The target was the ATP-dependent Clp protease adapter protein ClpS from Helicobacter pylori.

Target sequence: MKMYNIPTPTMAQVIMVDDPITTTEFVISALRDFFDKSLEEAKALTSSIHRDGEGVCGVYPYDIARHRAAWVRDKAKALEFPLKLLVEEIK

Starting minibinder sequence: GSNPYELTEEVLELFEEILEKIKEADGELFDEFYNLFKKRDEEGQKSLIFALIDIYNRSPSFESTLEKVKFFLKNQ

In silico complex, binder last:
């Protein structure tokens, strides 16, 4: 078997955008459940998102980033939250 | 540094096992995923490999894996 020095997969960051409707409770749970944040990290990032208007939830292979962001959007939609997540490739 | 997304023999074996299980359970879903996979360049194929494994590892059952793969493909 030939082992190549294959570059990393296409990577992306997930960005969560603040809005006045989505609750802090939902944001904290999403950060813990879908972006593997500890409770402390999720609380801090939730505050940072509110303060700065947005924040980075994590960095993953492109398709993982898209999948997790899509699931969070789906859960938010079910609760009628307008939560917006962006997936941006990193070169 | 260490790279958590290194394409090892173990990763490839797991990917192939998951694909075979999908093919056995839902041939149309397998075809859709594999057609997407074939169109990607090497970096995109690695991204898909790790995404399929991630879905599988985070799913409580294979039925849940299939549901999530269907959701994944619908959102392409």

All structures and binding outcomes described here came from computation, and none was measured experimentally.

The first variant, Y5V+G44Y+L48R, was computed to be highly unfavorable, and the starting design remained the parent sequence. Binder Tyr5 had rested against target Pro9, Met11 and Pro61, while Gly44 and Leu48 of binder helix 3 lay by target Asp63. The variant could not be placed reliably on ClpS. Loss of the aromatic ring and crowding near Asp63 were both plausible causes, but their effects could not be separated.

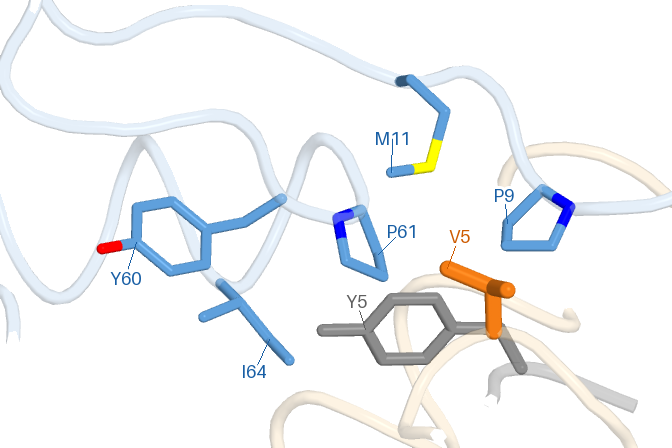
Y5V beside target Pro9, Met11 and Pro61, with the old side chain in gray, the new one in orange and target residues in blue. Each close-up shows one of several predicted models, with close polar atoms joined by dashes; the text follows the consensus of the predictions, so the two can differ.

R58E, a charge reversal in helix 3, was predicted to be very harmful and was rejected. Binder Arg58 had formed a salt bridge with target Asp36, hydrogen-bonded to the Asp33 backbone and lain against Arg68 despite their like charges. Glutamate only grazed target His67 and Arg68, suggesting that pairing with the acidic patch mattered more than relieving repulsion between the arginines.

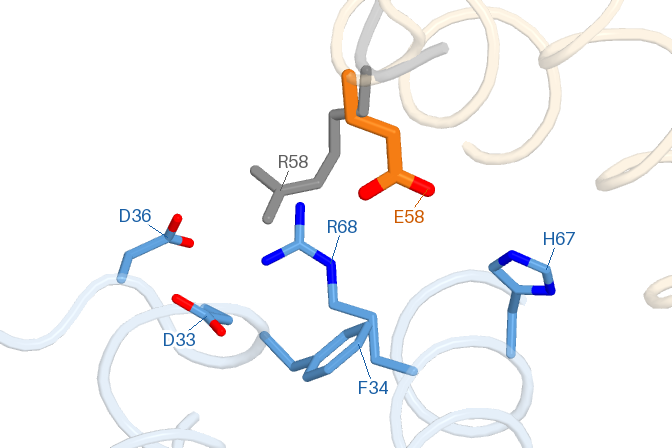
R58E with target Asp33, Asp36, His67 and Arg68.

The combination E43I+S47L+F72L was computed to be strongly unfavorable and was dropped. In the parent sequence, binder Glu43 shared a backbone hydrogen bond with target Thr10, and binder Phe72 covered target Asp63 and His67. Binder Ser47 hydrogen-bonded to the backbone of target Tyr62 and Asp63 and to the Asp63 side chain. No dependable complex emerged; removal of the serine hydroxyl was one possible reason.

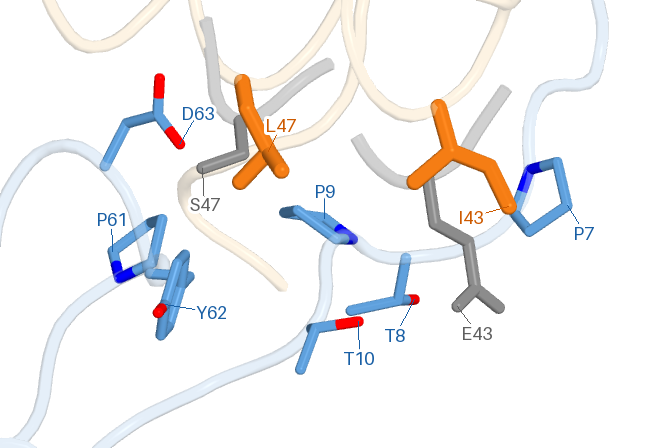
S47L and E43I with target Pro9, Thr10, Tyr62 and Asp63.

R40H+S47I+D54V was also predicted to be severely harmful and was discarded. It removed two salt bridges, from binder Arg40 to target Asp63 and from binder Asp54 to target Arg68, along with the hydroxyl of binder Ser47. The binding mode was again uncertain. Both hydrophobic replacements of Ser47 thus accompanied large losses, although neither was tested alone.

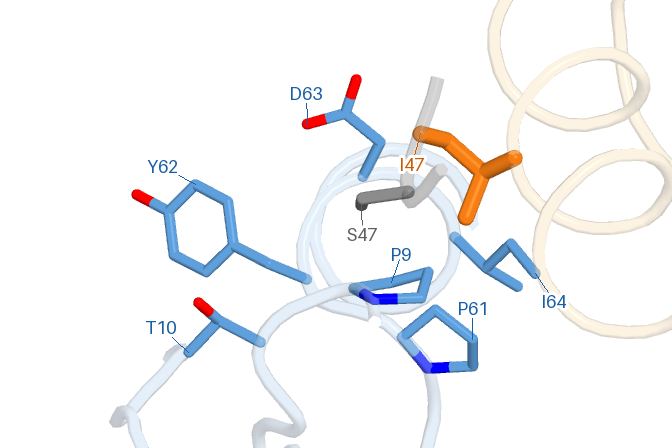
S47I among target Pro61, Tyr62, Asp63 and Ile64.

D54E was predicted to be harmless but offered no advantage, so aspartate stayed. The longer acid in helix 3 preserved both the packing against target Ile64 and the salt bridge with Arg68, which probably explained why an extra methylene was tolerated.

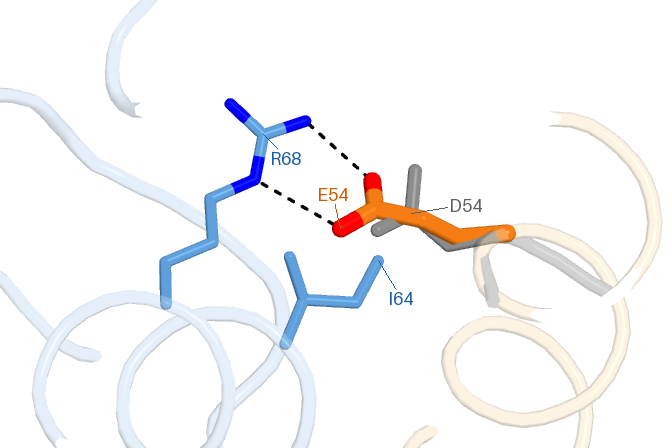
D54E next to target Ile64 and Arg68.

K46F was computed to be slightly favorable and entered the parent sequence. Lys46, in binder helix 3, had hydrogen-bonded to the backbone of target Pro7 and touched Pro9. Phenylalanine gave up that bond but lay across Pro7, Thr8 and Pro9. Aromatic rings pack well against proline, and the broader contact may have just outweighed the lost hydrogen bond.

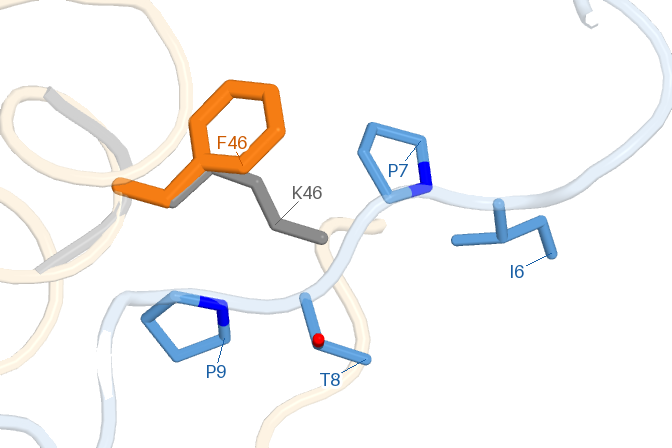
K46F alongside target Pro7, Thr8 and Pro9.

The helix 3 mutation A51L was computed to be neutral and was not retained. Binder Ala51 already touched target Asp63 and Ile64, and leucine extended this contact to His67. There appeared to be room for a larger side chain, but filling it brought no predicted benefit.

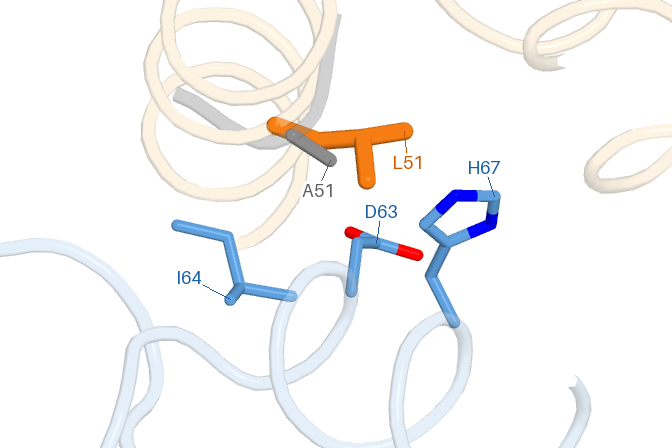
A51L with target Asp63, Ile64 and His67.

E43Q+F46S+K68N was predicted to be slightly helpful, and all three mutations were carried forward. Binder Gln43 kept the backbone bond to target Thr10, adding a contact with Pro7 and a hydrogen bond to the Thr8 backbone. Binder Ser46 retained only the contact with target Pro9, while Asn68 in helix 4, like the lysine before it, scarcely reached target His67 and Trp71. The new bond may have offset the reduced packing, but no single mutation could be credited.

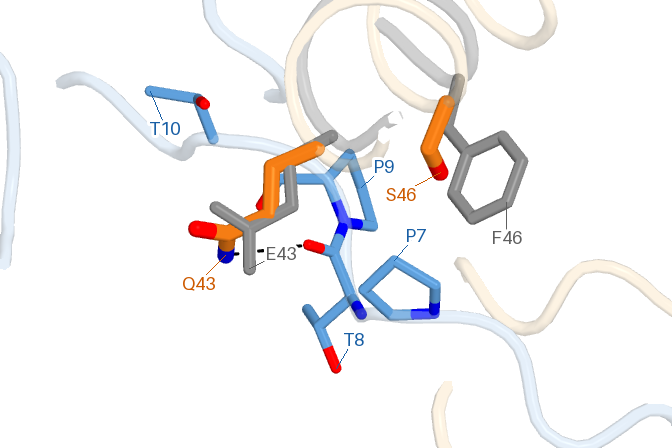
E43Q and F46S along target Pro7 to Thr10.

Q43M was computed to be neither favorable nor unfavorable, leaving the parent sequence unchanged. Methionine exchanged the hydrogen bond to target Thr8 for packing along Pro7, Pro9 and Thr10. The main-chain bond to Thr10 persisted, as might be expected of an interaction that uses no side-chain atoms.

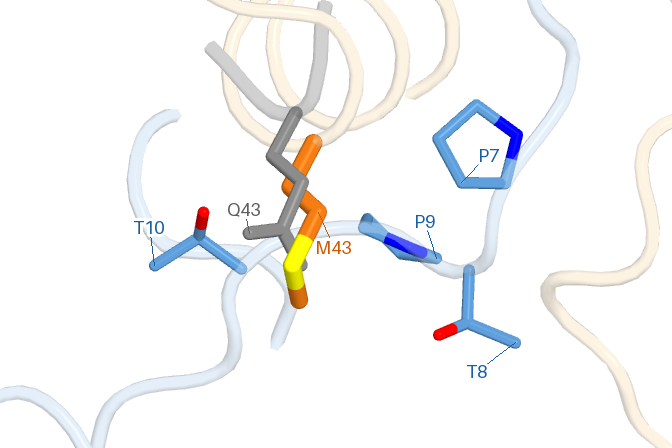
Q43M with target Pro7, Thr8, Pro9 and Thr10.

In the binder's N-terminal loop, N3Y was predicted to be harmless, without a gain that would carry it forward. Asparagine had only brushed target Thr8, and tyrosine made similarly marginal contact with Thr8 and Met11, consistent with a position at the rim of the interface.

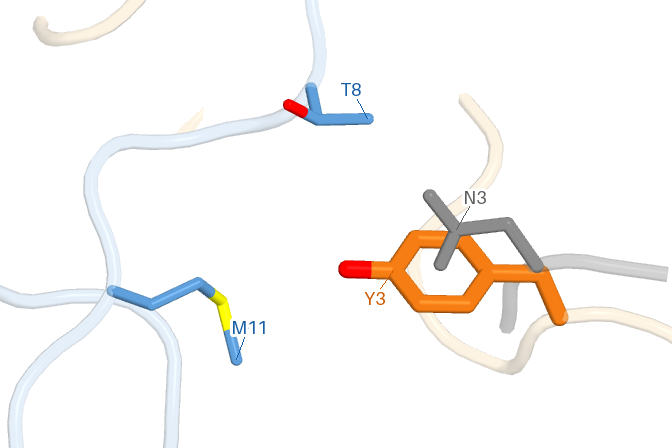
N3Y near target Thr8 and Met11.

F72N was computed to be favorable and joined the parent sequence. Phe72 of binder helix 4 had packed against target Asp63 and His67, whereas asparagine hydrogen-bonded to His67. Nearby, binder Asn68 gained hydrogen bonds to target His67 and Trp71, and the backbone of binder Gln76 gained one to target Arg66, although binder Phe71 lost contact with His67. The smaller, polar residue seemed to let helix 4 settle into a hydrogen-bond network that suited this surface better than the ring had.

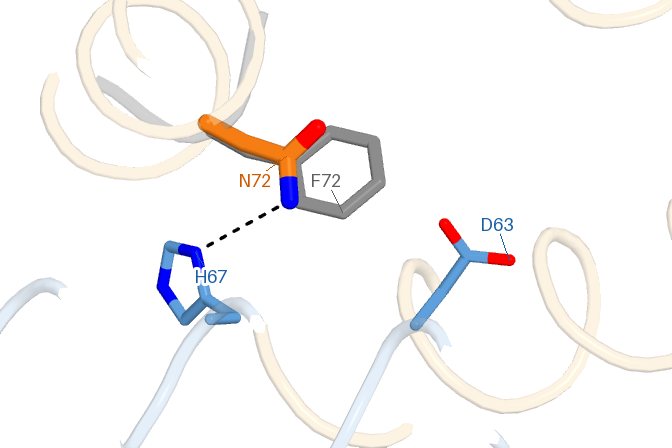
F72N beside target Asp63 and His67.

L48A was predicted to be harmful, and leucine was kept. Its packing against target Asp63 gave way to a hydrogen bond from the alanine backbone, while binder Asn68 and Gln76 lost their bonds to target His67, Trp71 and Arg66. The bulk of this helix 3 residue may therefore have helped to position helix 4.

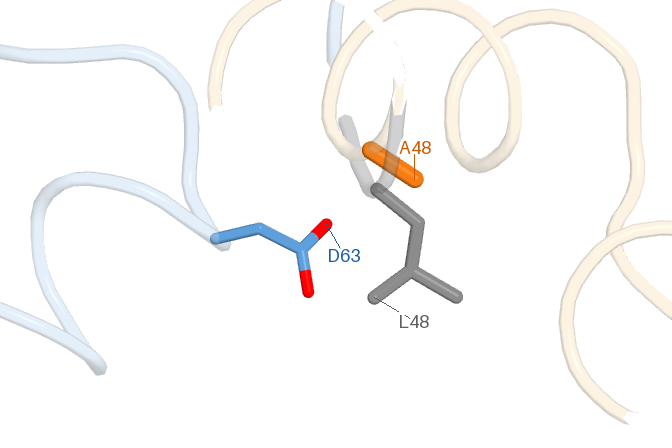
L48A with target Asp63.

The variant L7F+S46L+F50L was computed to be highly unfavorable and was set aside. Binder residue 7 shifted from target Ile6 to Pro9, binder Leu46 spanned target Pro7 to Pro9, and binder Leu50 kept the contacts of phenylalanine with target Pro9 and Pro61. Binder Tyr5, however, lost target Pro9 and Met11, and binder Asn68 lost its bond to target His67. Repacking around Pro9 may have displaced the tyrosine. Bulk at position 46 was an unlikely explanation by itself, since phenylalanine had been accepted there.

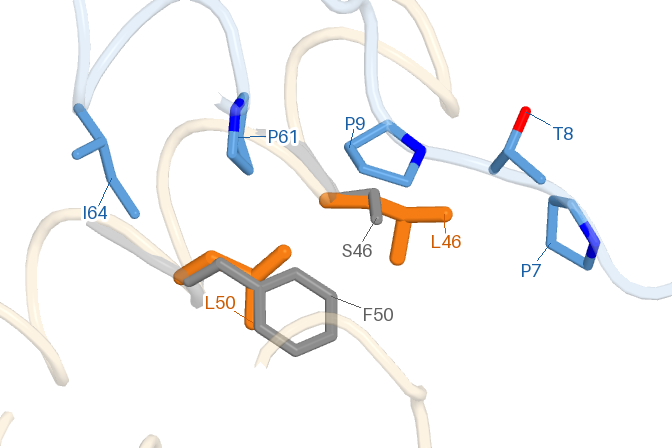
S46L and F50L with target Pro7, Thr8, Pro9 and Pro61.

V11T+N68Q+N72F was predicted to be slightly harmful and was not adopted. Position 11, in binder helix 1, had no consistent target contact in either form, and binder Gln68 still hydrogen-bonded to target His67 but merely packed against Trp71. Restoring binder Phe72 traded a hydrogen bond to His67 for packing, and the bond from binder Gln76 to target Arg66 disappeared. The direction agreed with the F72N result, although the other mutations may have contributed.

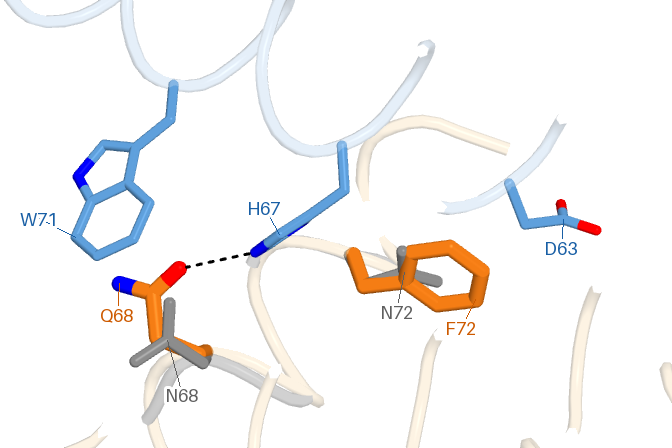
N68Q and N72F with target Asp63, His67 and Trp71.

The single mutation N68H was computed to be unfavorable, so asparagine remained. Histidine kept a hydrogen bond to target His67 but lay against Trp71 without bonding to it. Farther away, binder Gln43 lost its bonds to target Thr8 and Thr10, and binder Ser46 lost contact with target Pro9. The short amide appeared better suited to bridging His67 and Trp71 than either larger replacement.

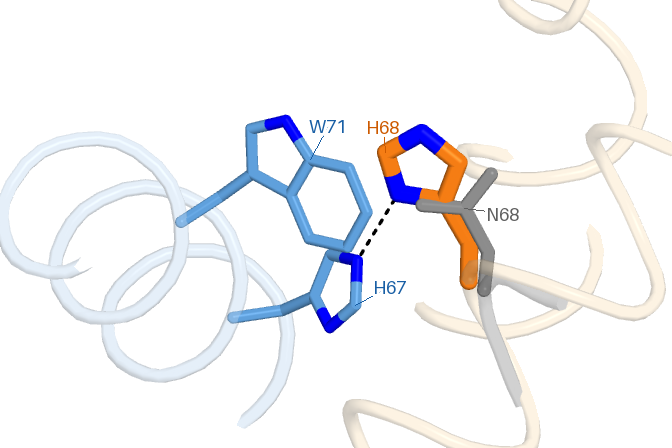
N68H next to target His67 and Trp71.

At the binder's C terminus, Q76W was predicted to be very harmful and was rejected. The glutamine backbone had hydrogen-bonded to target Arg66; tryptophan instead packed against Asp63 and bonded to its backbone. Binder Asn68 and Asn72 both lost their bonds to target His67, and binder Ser47 lost its packing against Asp63. The indole apparently made its own contacts at the expense of the surrounding network.

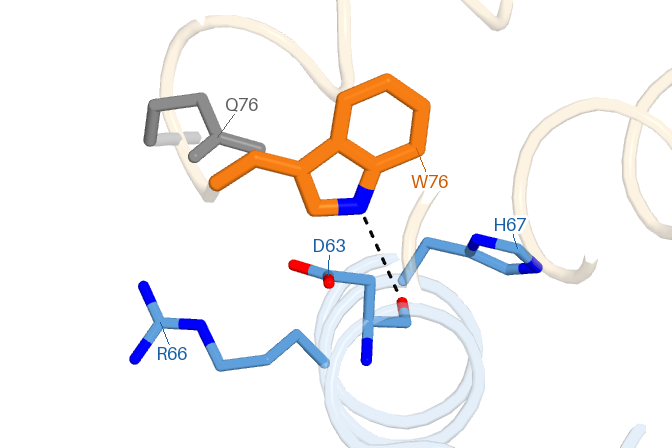
Q76W with target Asp63, Arg66 and His67.

The reversion Q43E was computed to be neutral, and the parent sequence kept glutamine. Glutamate lost the hydrogen bond to target Thr8 but preserved the backbone pairing with Thr10. The Thr8 bond therefore seemed dispensable in this background, which cautioned against attributing the earlier gain of E43Q+F46S+K68N to it.

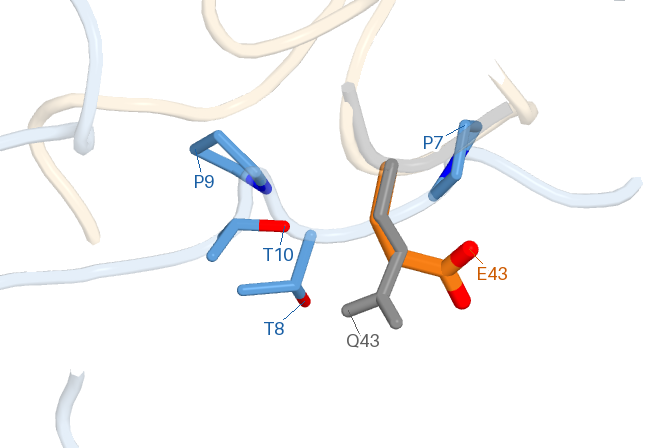
Q43E alongside target Pro7 to Thr10.

N3Q was predicted to be neither helpful nor harmful and was not taken forward. The faint contact of binder Asn3 with target Thr8 vanished, and binder Leu7 moved from target Ile6 to Pro7. As with N3Y, the side chain at this position appeared to matter little.

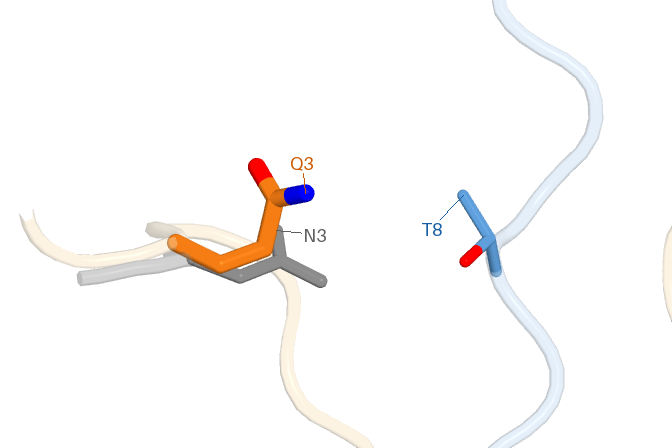
N3Q near target Thr8.

R40Y+Q43V+F71Y was computed to be strongly unfavorable and was discarded. Binder Tyr71 retained the packing of phenylalanine against target Ala70, Trp71 and Asp74 and added hydrogen bonds to Asp74 and the Ala70 backbone. However, binder Tyr40 could not replace the salt bridge to target Asp63, and binder Val43 touched target Pro9 and Thr10 without the former bonds to Thr8 and Thr10. These losses plausibly outweighed the new bonds, though none of the three mutations was tested alone.

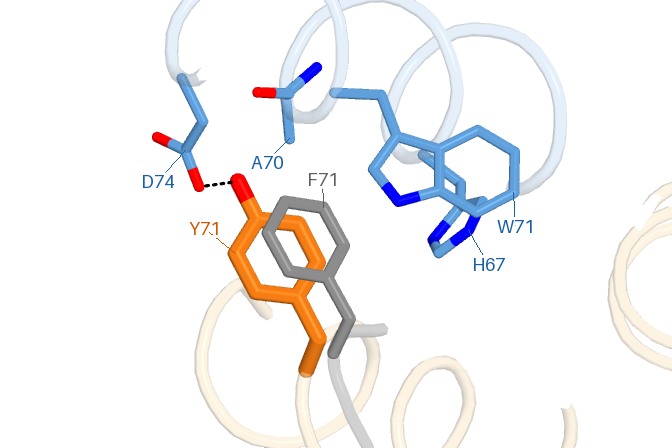
F71Y with target His67, Ala70, Trp71 and Asp74.

The best design overall was the one obtained with F72N. It differed from the start by E43Q+K46S+K68N+F72N, a combination computed to be far more favorable for binding.

Final sequence: GSNPYELTEEVLELFEEILEKIKEADGELFDEFYNLFKKRDEQGQSSLIFALIDIYNRSPSFESTLENVKFNLKNQ

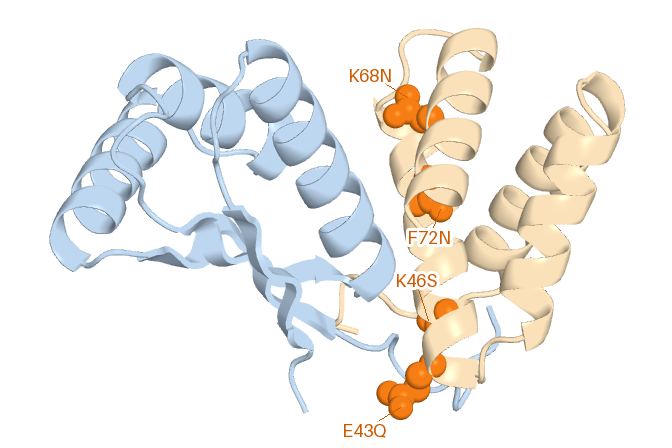
The whole final complex, with the target in pale blue, the binder in pale orange and side chains that differ from the start as orange spheres.

Taken together, the predictions favored a binder that met the charges of ClpS from helix 3 and its adjoining loop. Binder Arg58, facing target Asp33 and Asp36, had the most direct support, and either acid at binder position 54 paired with target Arg68. Around target Asp63, the preferred designs carried a packing leucine at 48, a small hydrogen-bonding serine at 47 and arginine at 40, although evidence for the latter two came only from combined mutations. On helix 4, the predictions favored short amides at 68 and 72 for target His67 and Trp71, with binder Phe71 packed alongside.

Along the target's N-terminal segment, the best design kept binder Tyr5 and Phe50 against target Pro9, and a backbone bond from position 43 to target Thr10 that glutamine, glutamate and methionine all supported. Binder positions 3 and 51 tolerated the replacements tried. The predictions argued against an acid at 58, alanine at 48, larger residues at 68 or 72 and tryptophan at 76, and, less directly, against hydrophobic replacements of Ser47. Added contacts were generally no compensation when the existing hydrogen-bond network or salt bridges were disrupted.